# Antibody Fv variants against Protein arsC

Target, Protein arsC: MSEKPSVLFVCVHNAGRSQMAAAWLAHLAGDRIEVRSAGSAPADQVNPAAVMAMREAGIDITAETPKVLTIDAVKASDVCITMGCGDTCPVFPGKRYIDWPLEDPSGRDIEAVRPIRDEIKKLVENLIEEIAPTNPKRTV

Starting Fv, with heavy (HC) and light (LC) chains each numbered sequentially: VH: QVQLVQSGAEVKKPGASVKVSCKASGYTSLFDNVHWVRQAPGQGLEWMGYILPGNGKAKYNEKFKGKATMTSDTSASTAYMELSSLRSDDTAVYYCARQTLRDTDNLYWGQGTTVTVSS VL: DIVMTQSPSTLSASVGDRVTITCKASQSVFGILAWYQQKPGKAPKLLISDATTLQSGVPSRFSGSGSGTEFTLTISSLQPDDFATYFCQQVGPSRWTFGQGTKLEIK

Co-folded model of the target and the binder:
Amino acid sequence: MSEKPSVLFVCVHNAGRSQMAAAWLAHLAGDRIEVRSAGSAPADQVNPAAVMAMREAGIDITAETPKVLTIDAVKASDVCITMGCGDTCPVFPGKRYIDWPLEDPSGRDIEAVRPIRDEIKKLVENLIEEIAPTNPKRTV
Amino acid sequence: QVQLVQSGAEVKKPGASVKVSCKASGYTSLFDNVHWVRQAPGQGLEWMGYILPGNGKAKYNEKFKGKATMTSDTSASTAYMELSSLRSDDTAVYYCARQTLRDTDNLYWGQGTTVTVSS
Amino acid sequence: DIVMTQSPSTLSASVGDRVTITCKASQSVFGILAWYQQKPGKAPKLLISDATTLQSGVPSRFSGSGSGTEFTLTISSLQPDDFATYFCQQVGPSRWTFGQGTKLEIK
């Protein structure tokens, strides 16, 4: 893991799960972790229900645009997290790959998206503790 | 260093079920995917699926949907795999394996659990 | 789904021989490939991770090479302890795929 960790979130459309995960990570970790997101088949726009769900949490993702997954994005990232989108992520030696089995929010209303948003928050909180913990060491 | 210790051998009759455990010691993480792999007598290794303990959700090889159920107990650092409606061709050694973020080697295997299904 | 095909299925060799085992993927795996040794009645033992990285405690006569779709495990000078079955494994983000195995037998 590099001194400043980098994380790539990948789902199919880059409109729901990976956008919410990237937004949570940027919000909770600030400058301590570099974050990217991409889709294997990106949608035209971020899922409006995901926008609404993140807004309820005080996070604005309206400026985000779904992006296609590239080999360069994978190479630039220390950790690649796939989110129920199959095996479309290229794998390279020395990179870490973990799958998060998450429901697809595509075509779902806000009430179905809220639990997905909250599940992602918990997973992101645990990820931050694993790769960039903030607790100062105390001398005993 | 992660160590995985699986539950002991089981002998079952057709139609029964069995639940195999996989307890981790040493460092463990909610981001470790815990995979299950089977090996029938004289056969190769066959991936069954994995569970993410952090959210309790599993992904199954299609062949094992409806046959296998994977769960975890994060407070006990233990993953479980249950096989239902056992048949003689479910006789195999069942392995757990953890894929971790911390180690560059990133794979640790349990010792295996032999499940024998016979009349 | 990625299919991993090993060749040969069975290999007969003598102590001191150089042997190679090939694993071919149906599509590129970008180098996340592991090699295992398995003896009868024992769990698989990881020999090589990330196609080329030798695991701690594994003798230096074992080596791995390859990328993309074709990978090779080489034993430079076969020892009596090396007669076993060998498997390759593609370590995918959402699934794992194993080769069918290569049984290495004494000639």
């Amino acid at each position: 893991m590099s001194e400043k960790p980098s994380v790539l979130f990948v789902c199919v459309h880059n409109a729901g799960r990976s956008q919410m995960a990237a937004a949570w990570l940027a919000h909770l970790a600030g400058d301590r972790i570099e974050v990217r997101s991409a889709g294997s088949a990106p949608a035209d726009q971020v899922n409006p229900a995901a926008v609404m769900a993140m807004r309820e949490a005080g996070i604005d993702i309206t400026a985000e645009t779904p992006k296609v997954l590239t080999i360069d994005a994978v190479k630039a990232s220390d950790v690649c997290i796939t989110m129920g989108c199959g095996d479309t992520c290229p794998v390279f030696p020395g990179k870490r790959y973990i799958d998060w089995p998450l429901e697809d929010p595509s075509g779902r209303d806000i009430e179905a998206v809220r639990p997905i948003r909250d599940e992602i928050k918990k997973l992101v909180e645990n990820l931050i503790e694993e790769i960039a913990p903030t607790n100062p060491k105390r001398t005993v | 260093q992660v160590q995985l210790v699986q539950s002991g051998a089981e002998v079952k009759k057709p139609g029964a079920s069995v639940k195999v455990s996989c307890k981790a010691s040493g460092y463990t993480s909610l981001f470790d995917n815990v995979h299950w792999v089977r090996q029938a007598p004289g056969q190769g290794l066959e991936w069954m699926g994995y569970i993410l303990p952090g959210n309790g959700k599993a992904k199954y090889n299609e062949k094992f949907k409806g046959k296998a159920t994977m769960t975890s107990d994060t407070s006990a650092s233990t993953a479980y795999m249950e096989l239902s409606s056992l048949r003689s061709d479910d006789t195999a050694v069942y392995y757990c394996a953890r894929q971790t973020l911390r180690d560059t080697d990133n794979l640790y295997w349990g010792q295996g659990t032999t499940v024998t299904v016979s009349s | 789904d990625i299919v991993m095909t090993q060749s040969p299925s069975t290999l007969s060799a003598s102590v001191g021989d150089r042997v190679t085992i090939t694993c071919k993927a149906s599509q590129s795996v970008f180098g996340i490939l592991a090699w295992y040794q398995q003896k009868p009645g024992k769990a698989p033992k990881l020999l090589i991770s990330d196609a080329t990285t030798l695991q701690s405690g594994v003798p230096s006569r074992f080596s791995g090479s390859g990328s993309g779709t074709e990978f090779t495990l080489t034993i430079s000078s076969l020892q009596p302890d090396d007669f076993a079955t060998y498997f390759c494994q593609q370590v995918g983000p959402s699934r794992w795929t194993f080769g069918q195995g290569t049984k290495l037998e004494i000639k």

None of these antibodies has been made or assayed, so all structures and binding effects are predictions.

## The HC loops along the target's strands and helix

Trial 1 makes the swap HC Y50R in CDR-H2, and the variant is predicted to bind worse. The tyrosine hydrogen-bonds to target D99 and rests against target D99 and P101. Arginine could in principle pair with the aspartate, but its position is uncertain in the model, so losing the ring's fit is only a plausible explanation. The starting Fv remains the parent sequence, the best design so far and the base for the next swap.

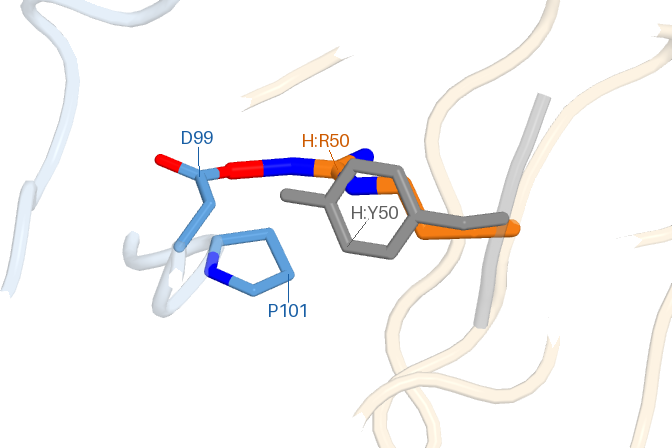
HC Y50R is shown beside target D99 and P101, with the old side chain gray, the new one orange and target residues blue. In every panel, a dashed line is a polar contact in that particular model; the text goes by what most predictions agree on, which may be fewer bonds.

Trial 2, HC L101F in CDR-H3, is far superior by the score. Leucine lies against target strand residues R96 and I98, with a hydrogen bond from its backbone to R96. Phenylalanine keeps target I98 and reaches target V79 and the helix residues L127, E130 and I131. The larger ring probably fills a mostly nonpolar hollow between strands and helix. That appears to outweigh the loss of the backbone bond and of the contacts that HC Y27 and F31 make with target E130. HC F101 enters the parent sequence.

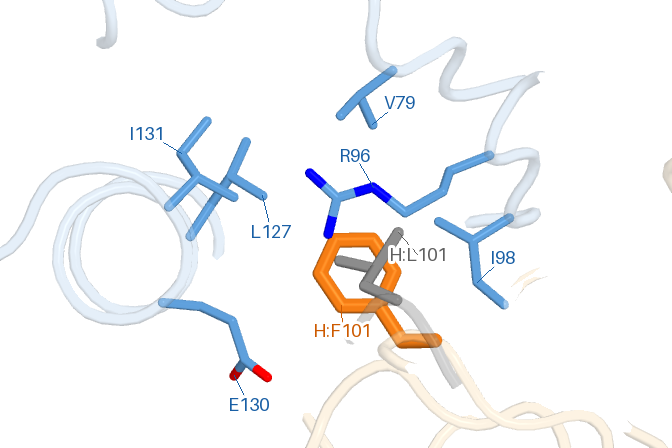
HC L101F is shown among target V79, R96, I98, L127, E130 and I131.

Trial 3 combines HC F31Q in CDR-H1 with HC F101L, and the pair is predicted to be tolerated, with little net change. HC F31 sits against target W100, L123, N126 and L127. Glutamine stays against the last two and hydrogen-bonds to W100 and the L123 backbone. Leucine at HC 101 loses target L127 and I131 but touches R96, while HC Q99 gains a bond to the target Y97 backbone. Since leucine is much the poorer residue in trial 2, the glutamine seems to compensate for it. Neither swap is kept.

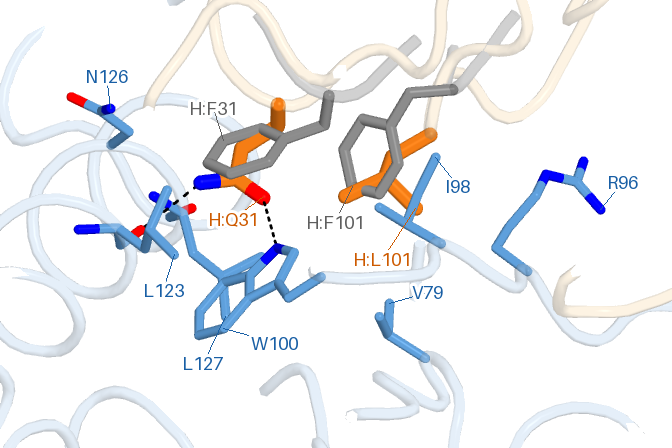
HC F31Q and F101L are shown with target V79, R96, I98, W100, L123, N126 and L127.

In trial 4, HC K57R in CDR-H2 is predicted to be advantageous. Both side chains lie against target P101 and E119 and form a salt bridge with E119. Arginine's flat guanidinium group may meet the carboxylate with better geometry, although the unchanged contacts do not explain the gain. HC R57 is carried forward.

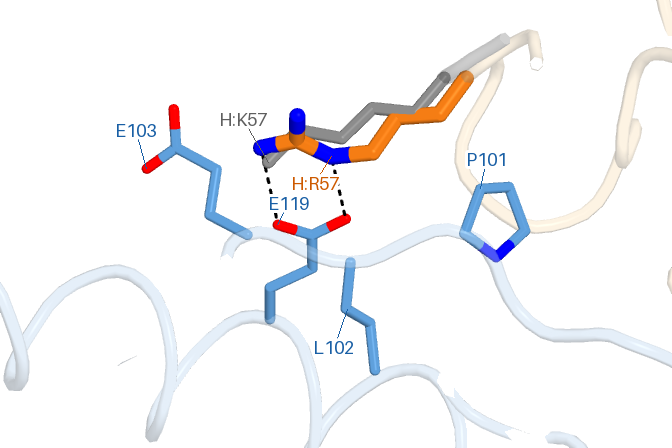
HC K57R is shown near target P101, L102, E103 and E119.

Trial 5 introduces HC N33E in CDR-H1 and comes out about level by the score. Glutamate preserves the asparagine's hydrogen bond to the target D99 backbone but gives up its contact with target I98. Meanwhile HC F31 picks up target I98 and E130, and HC Y50 gains a bond to the D99 backbone. These shifts may roughly cancel, and the parent sequence keeps asparagine.

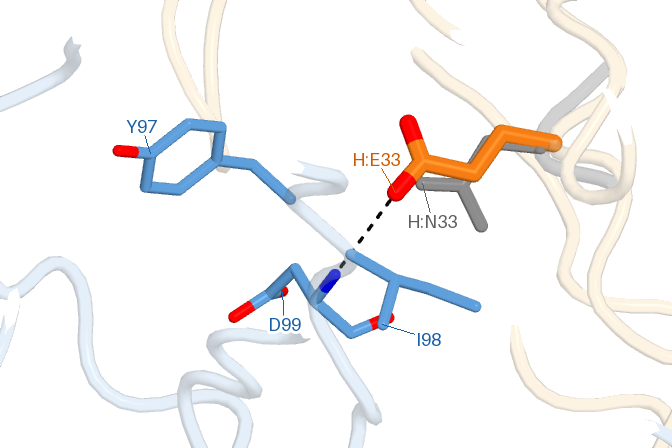
HC N33E is shown alongside target Y97, I98 and D99.

Trial 6 pairs HC L30H in CDR-H1 with HC R102Y in CDR-H3, and the result is predicted to bind far worse. The leucine leans on target N126, whereas histidine only grazes target N126 and E130. Tyrosine hydrogen-bonds to target E130, which the arginine hardly reaches, but neighboring HC F101 loses target V79. Looser packing may cost more than the new bond returns, though neither swap can be blamed alone. Both are dropped.

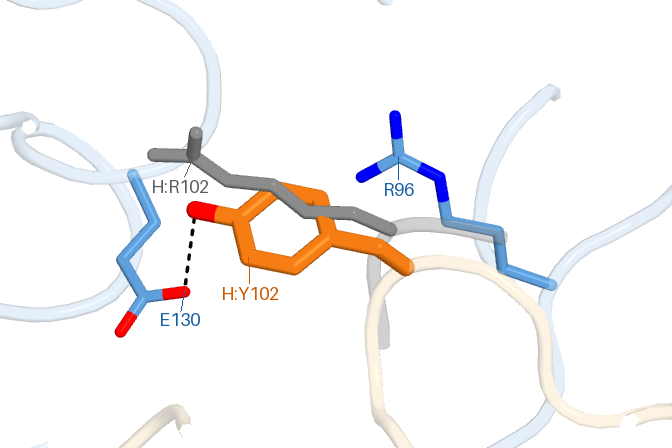
HC R102Y is shown with target R96 and E130.

## The HC aromatic side chains

Trial 7 makes the CDR-H2 swaps HC Y50W and G54S, which together are far inferior by the score. Tryptophan still covers target D99 and P101 but lacks the tyrosine's hydrogen bond to D99. Serine, like the glycine it replaces, only skims the target helix, and HC L30 loses target N126. The missing bond is a reasonable suspect, consistent with trial 1, but serine could also strain a loop that relies on glycine's flexibility. The parent sequence is unchanged.

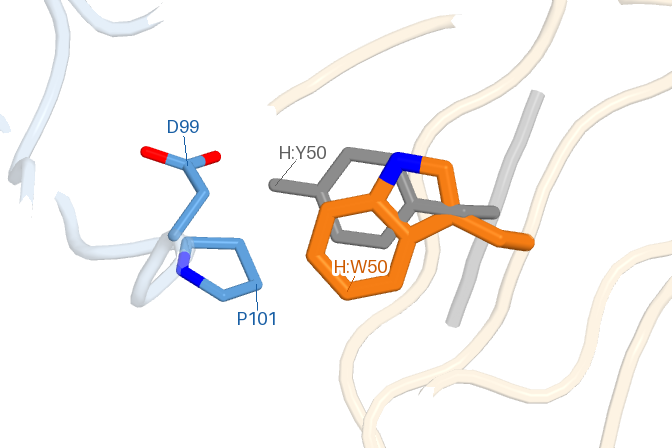
HC Y50W is shown against target D99 and P101.

In trial 8, HC F31H is predicted to be damaging. Histidine retains the contacts with target W100, L123, N126 and L127 and adds hydrogen bonds to W100 and the backbones of L123 and L127. A polar group must shed water to enter an interface, and these bonds may not repay that cost for a rigid imidazole ring. Polarity alone is an incomplete explanation, because the more flexible glutamine is accommodated in trial 3, albeit with leucine at HC 101. HC F31 stays.

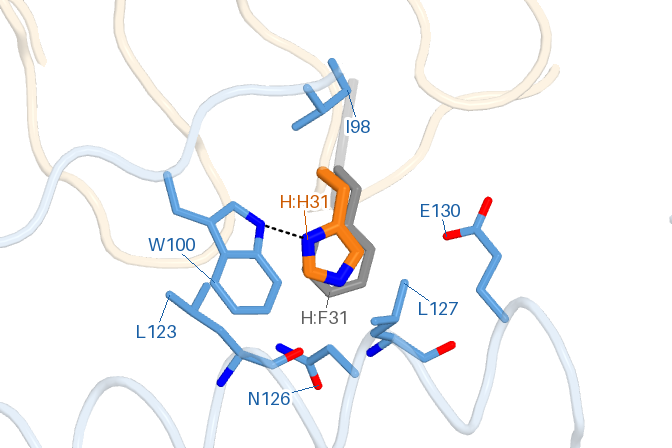
HC F31H is shown among target I98, W100, L123, N126, L127 and E130.

Trial 9 tries HC F101I, and predicted binding is far worse. Isoleucine touches target V79, R96, I98 and E130, and its backbone bonds to R96. However, it falls short of target L127 and I131, and HC F31 loses target L123. Hydrophobic character is apparently insufficient without the size and shape to span the hollow. The parent sequence keeps phenylalanine.

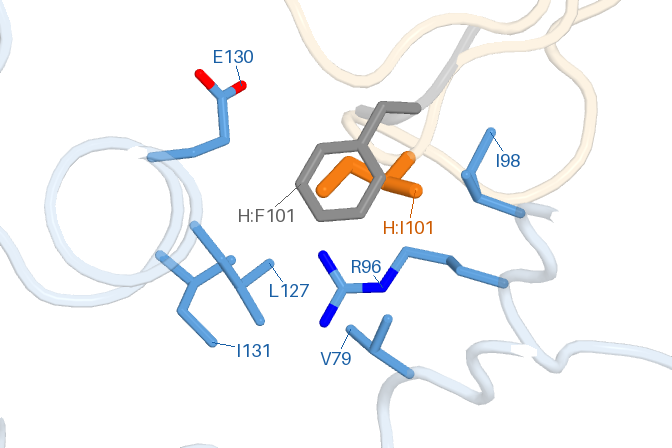
HC F101I is shown with target V79, R96, I98, L127, E130 and I131.

## The LC loops and the adjoining HC surface

Trial 10 joins HC G54A to LC D50Q in CDR-L2, and the variant is predicted to bind better. Alanine, like glycine, merely brushes target L123. The LC aspartate has no stable target contact, and glutamine only just reaches target P93 and G94. The clearer change is indirect: HC T104 now meets target I98 and hydrogen-bonds to the target Y97 backbone. The loops may settle more favorably, but the credit cannot be divided between the swaps. Both enter the parent sequence.

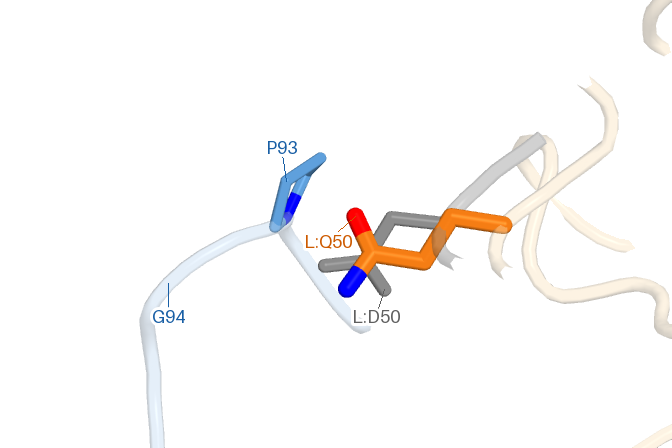
LC D50Q is shown near target P93 and G94.

Trial 11, HC N33Q with LC V91H in CDR-L3, is superior by the score. Glutamine keeps the bond to the target D99 backbone, and neither residue at LC 91 holds a lasting contact with the target. Target I98 loses touch with HC positions 33, 99 and 104, while LC P93 settles against target Y97 and I98 and HC F101 adds target R96. This repacking along the strand may account for the gain, though neither swap is tested alone. Both are carried forward.

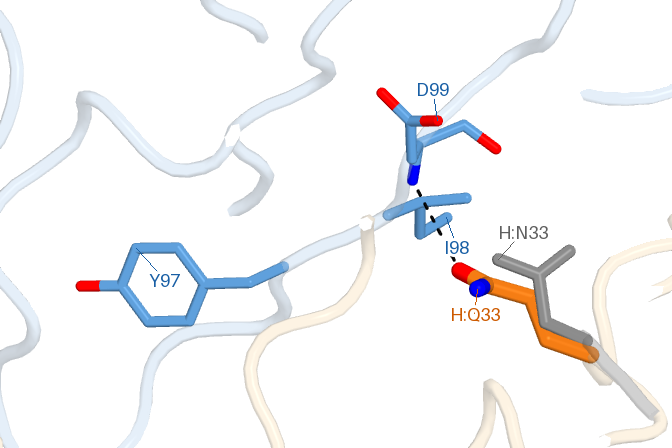
HC N33Q is shown beside target Y97, I98 and D99.

Trial 12 makes HC F101L on its own, a swap predicted to be damaging. Leucine retains target I98 and E130 but loses V79, R96, L127 and I131. Together with trials 2 and 9, this suggests that the ring's value lies in reaching across the nonpolar surfaces of both strands and helix. HC F101 remains in the parent sequence.

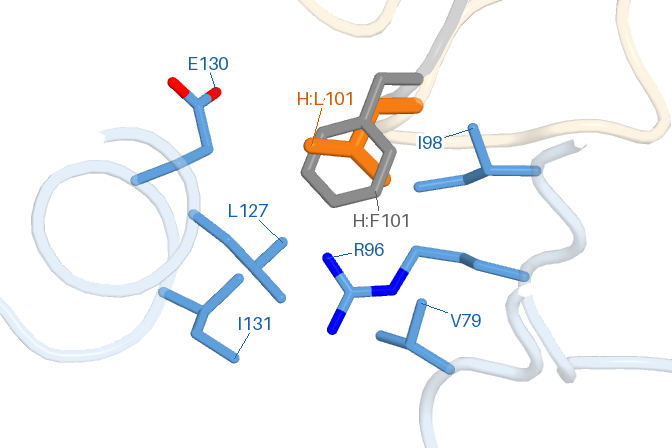
HC F101L is shown among target V79, R96, I98, L127, E130 and I131.

Trial 13 combines HC L30N with LC S94K in CDR-L3 and is inferior by the score. Asparagine gives up the leucine's contact with target N126 and scarcely reaches target E130. The serine nestles against target G86 and D99 and hydrogen-bonds to both the side chain and backbone of target D87. Lysine keeps only G86, despite a charge that might suit the aspartates, and LC P93 and R95 also lose target D87. A small hydroxyl side chain probably fits this loop better, but the HC swap may share the blame. Neither is kept.

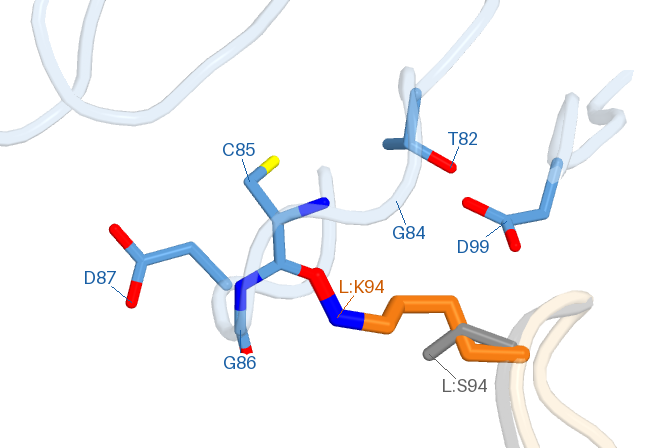
LC S94K is shown with target T82, G84, C85, G86, D87 and D99.

In trial 14, the variant carrying HC F31W and LC R95H is predicted to bind worse. Tryptophan keeps the phenylalanine's contacts and adds target E130. Histidine bonds to target D87 in place of the arginine's backbone bond. Nearby, however, HC L30 loses target N126, LC P93 loses target D87, and the LC S94 backbone no longer bonds to D87. Either swap may be displacing its neighbors, and the parent sequence stays as it is.

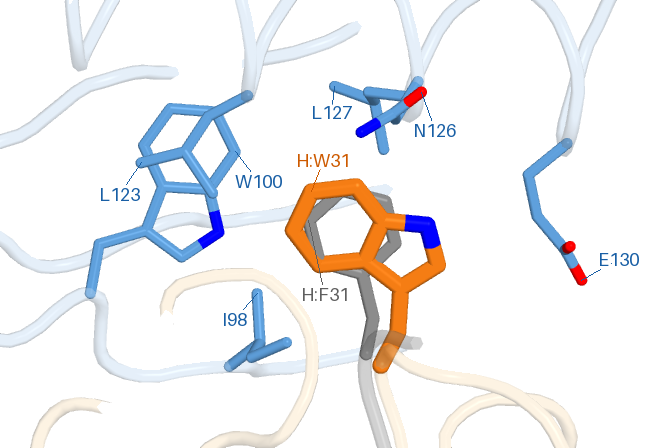
HC F31W is shown among target I98, W100, L123, N126, L127 and E130.

## The whole interface

The best design is the variant from trial 11, which carries HC N33Q, G54A, K57R and L101F with LC D50Q and V91H. It is predicted to bind far better than the starting Fv, and its interface is modelled with confidence.

Final sequence: VH: QVQLVQSGAEVKKPGASVKVSCKASGYTSLFDQVHWVRQAPGQGLEWMGYILPANGRAKYNEKFKGKATMTSDTSASTAYMELSSLRSDDTAVYYCARQTFRDTDNLYWGQGTTVTVSS VL: DIVMTQSPSTLSASVGDRVTITCKASQSVFGILAWYQQKPGKAPKLLISQATTLQSGVPSRFSGSGSGTEFTLTISSLQPDDFATYFCQQHGPSRWTFGQGTKLEIK

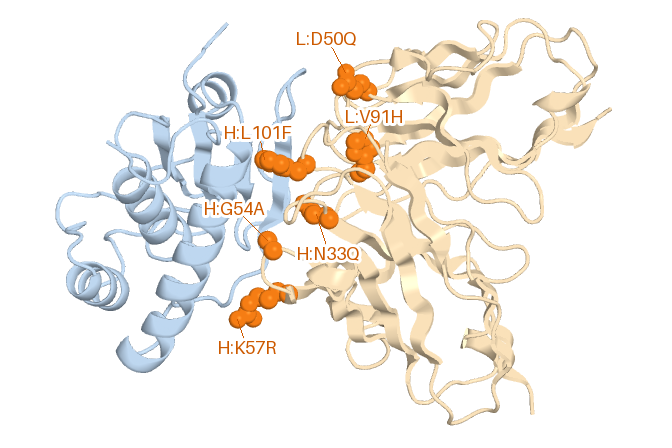
The final complex is shown with the target pale blue, the binder pale orange and the side chains that differ from the start as orange spheres.

The predictions most clearly favor phenylalanine at HC 101, spanning target V79, I98, L127 and I131. Beside it, phenylalanine at HC 31 suits the surface around target W100 and L123, with glutamine a possible alternative seen only alongside HC L101. Leucine at HC 30 covers target N126, although its replacements are tested only in pairs.

Around this core, the favored design meets the target's acidic residues with tyrosine at HC 50 for D99, arginine at HC 57 for E119 and serine at LC 94 for D87. A polar side chain at HC 33 bonds to the target D99 backbone. HC Q33 with LC H91, and HC A54 with LC Q50, are supported only as pairs.

The predictions argue against smaller aliphatic residues at HC 101, histidine at HC 31 and arginine at HC 50. They also disfavor combinations that add bulk or a hydrogen bond while loosening the existing fit at target V79, D87, D99 or N126.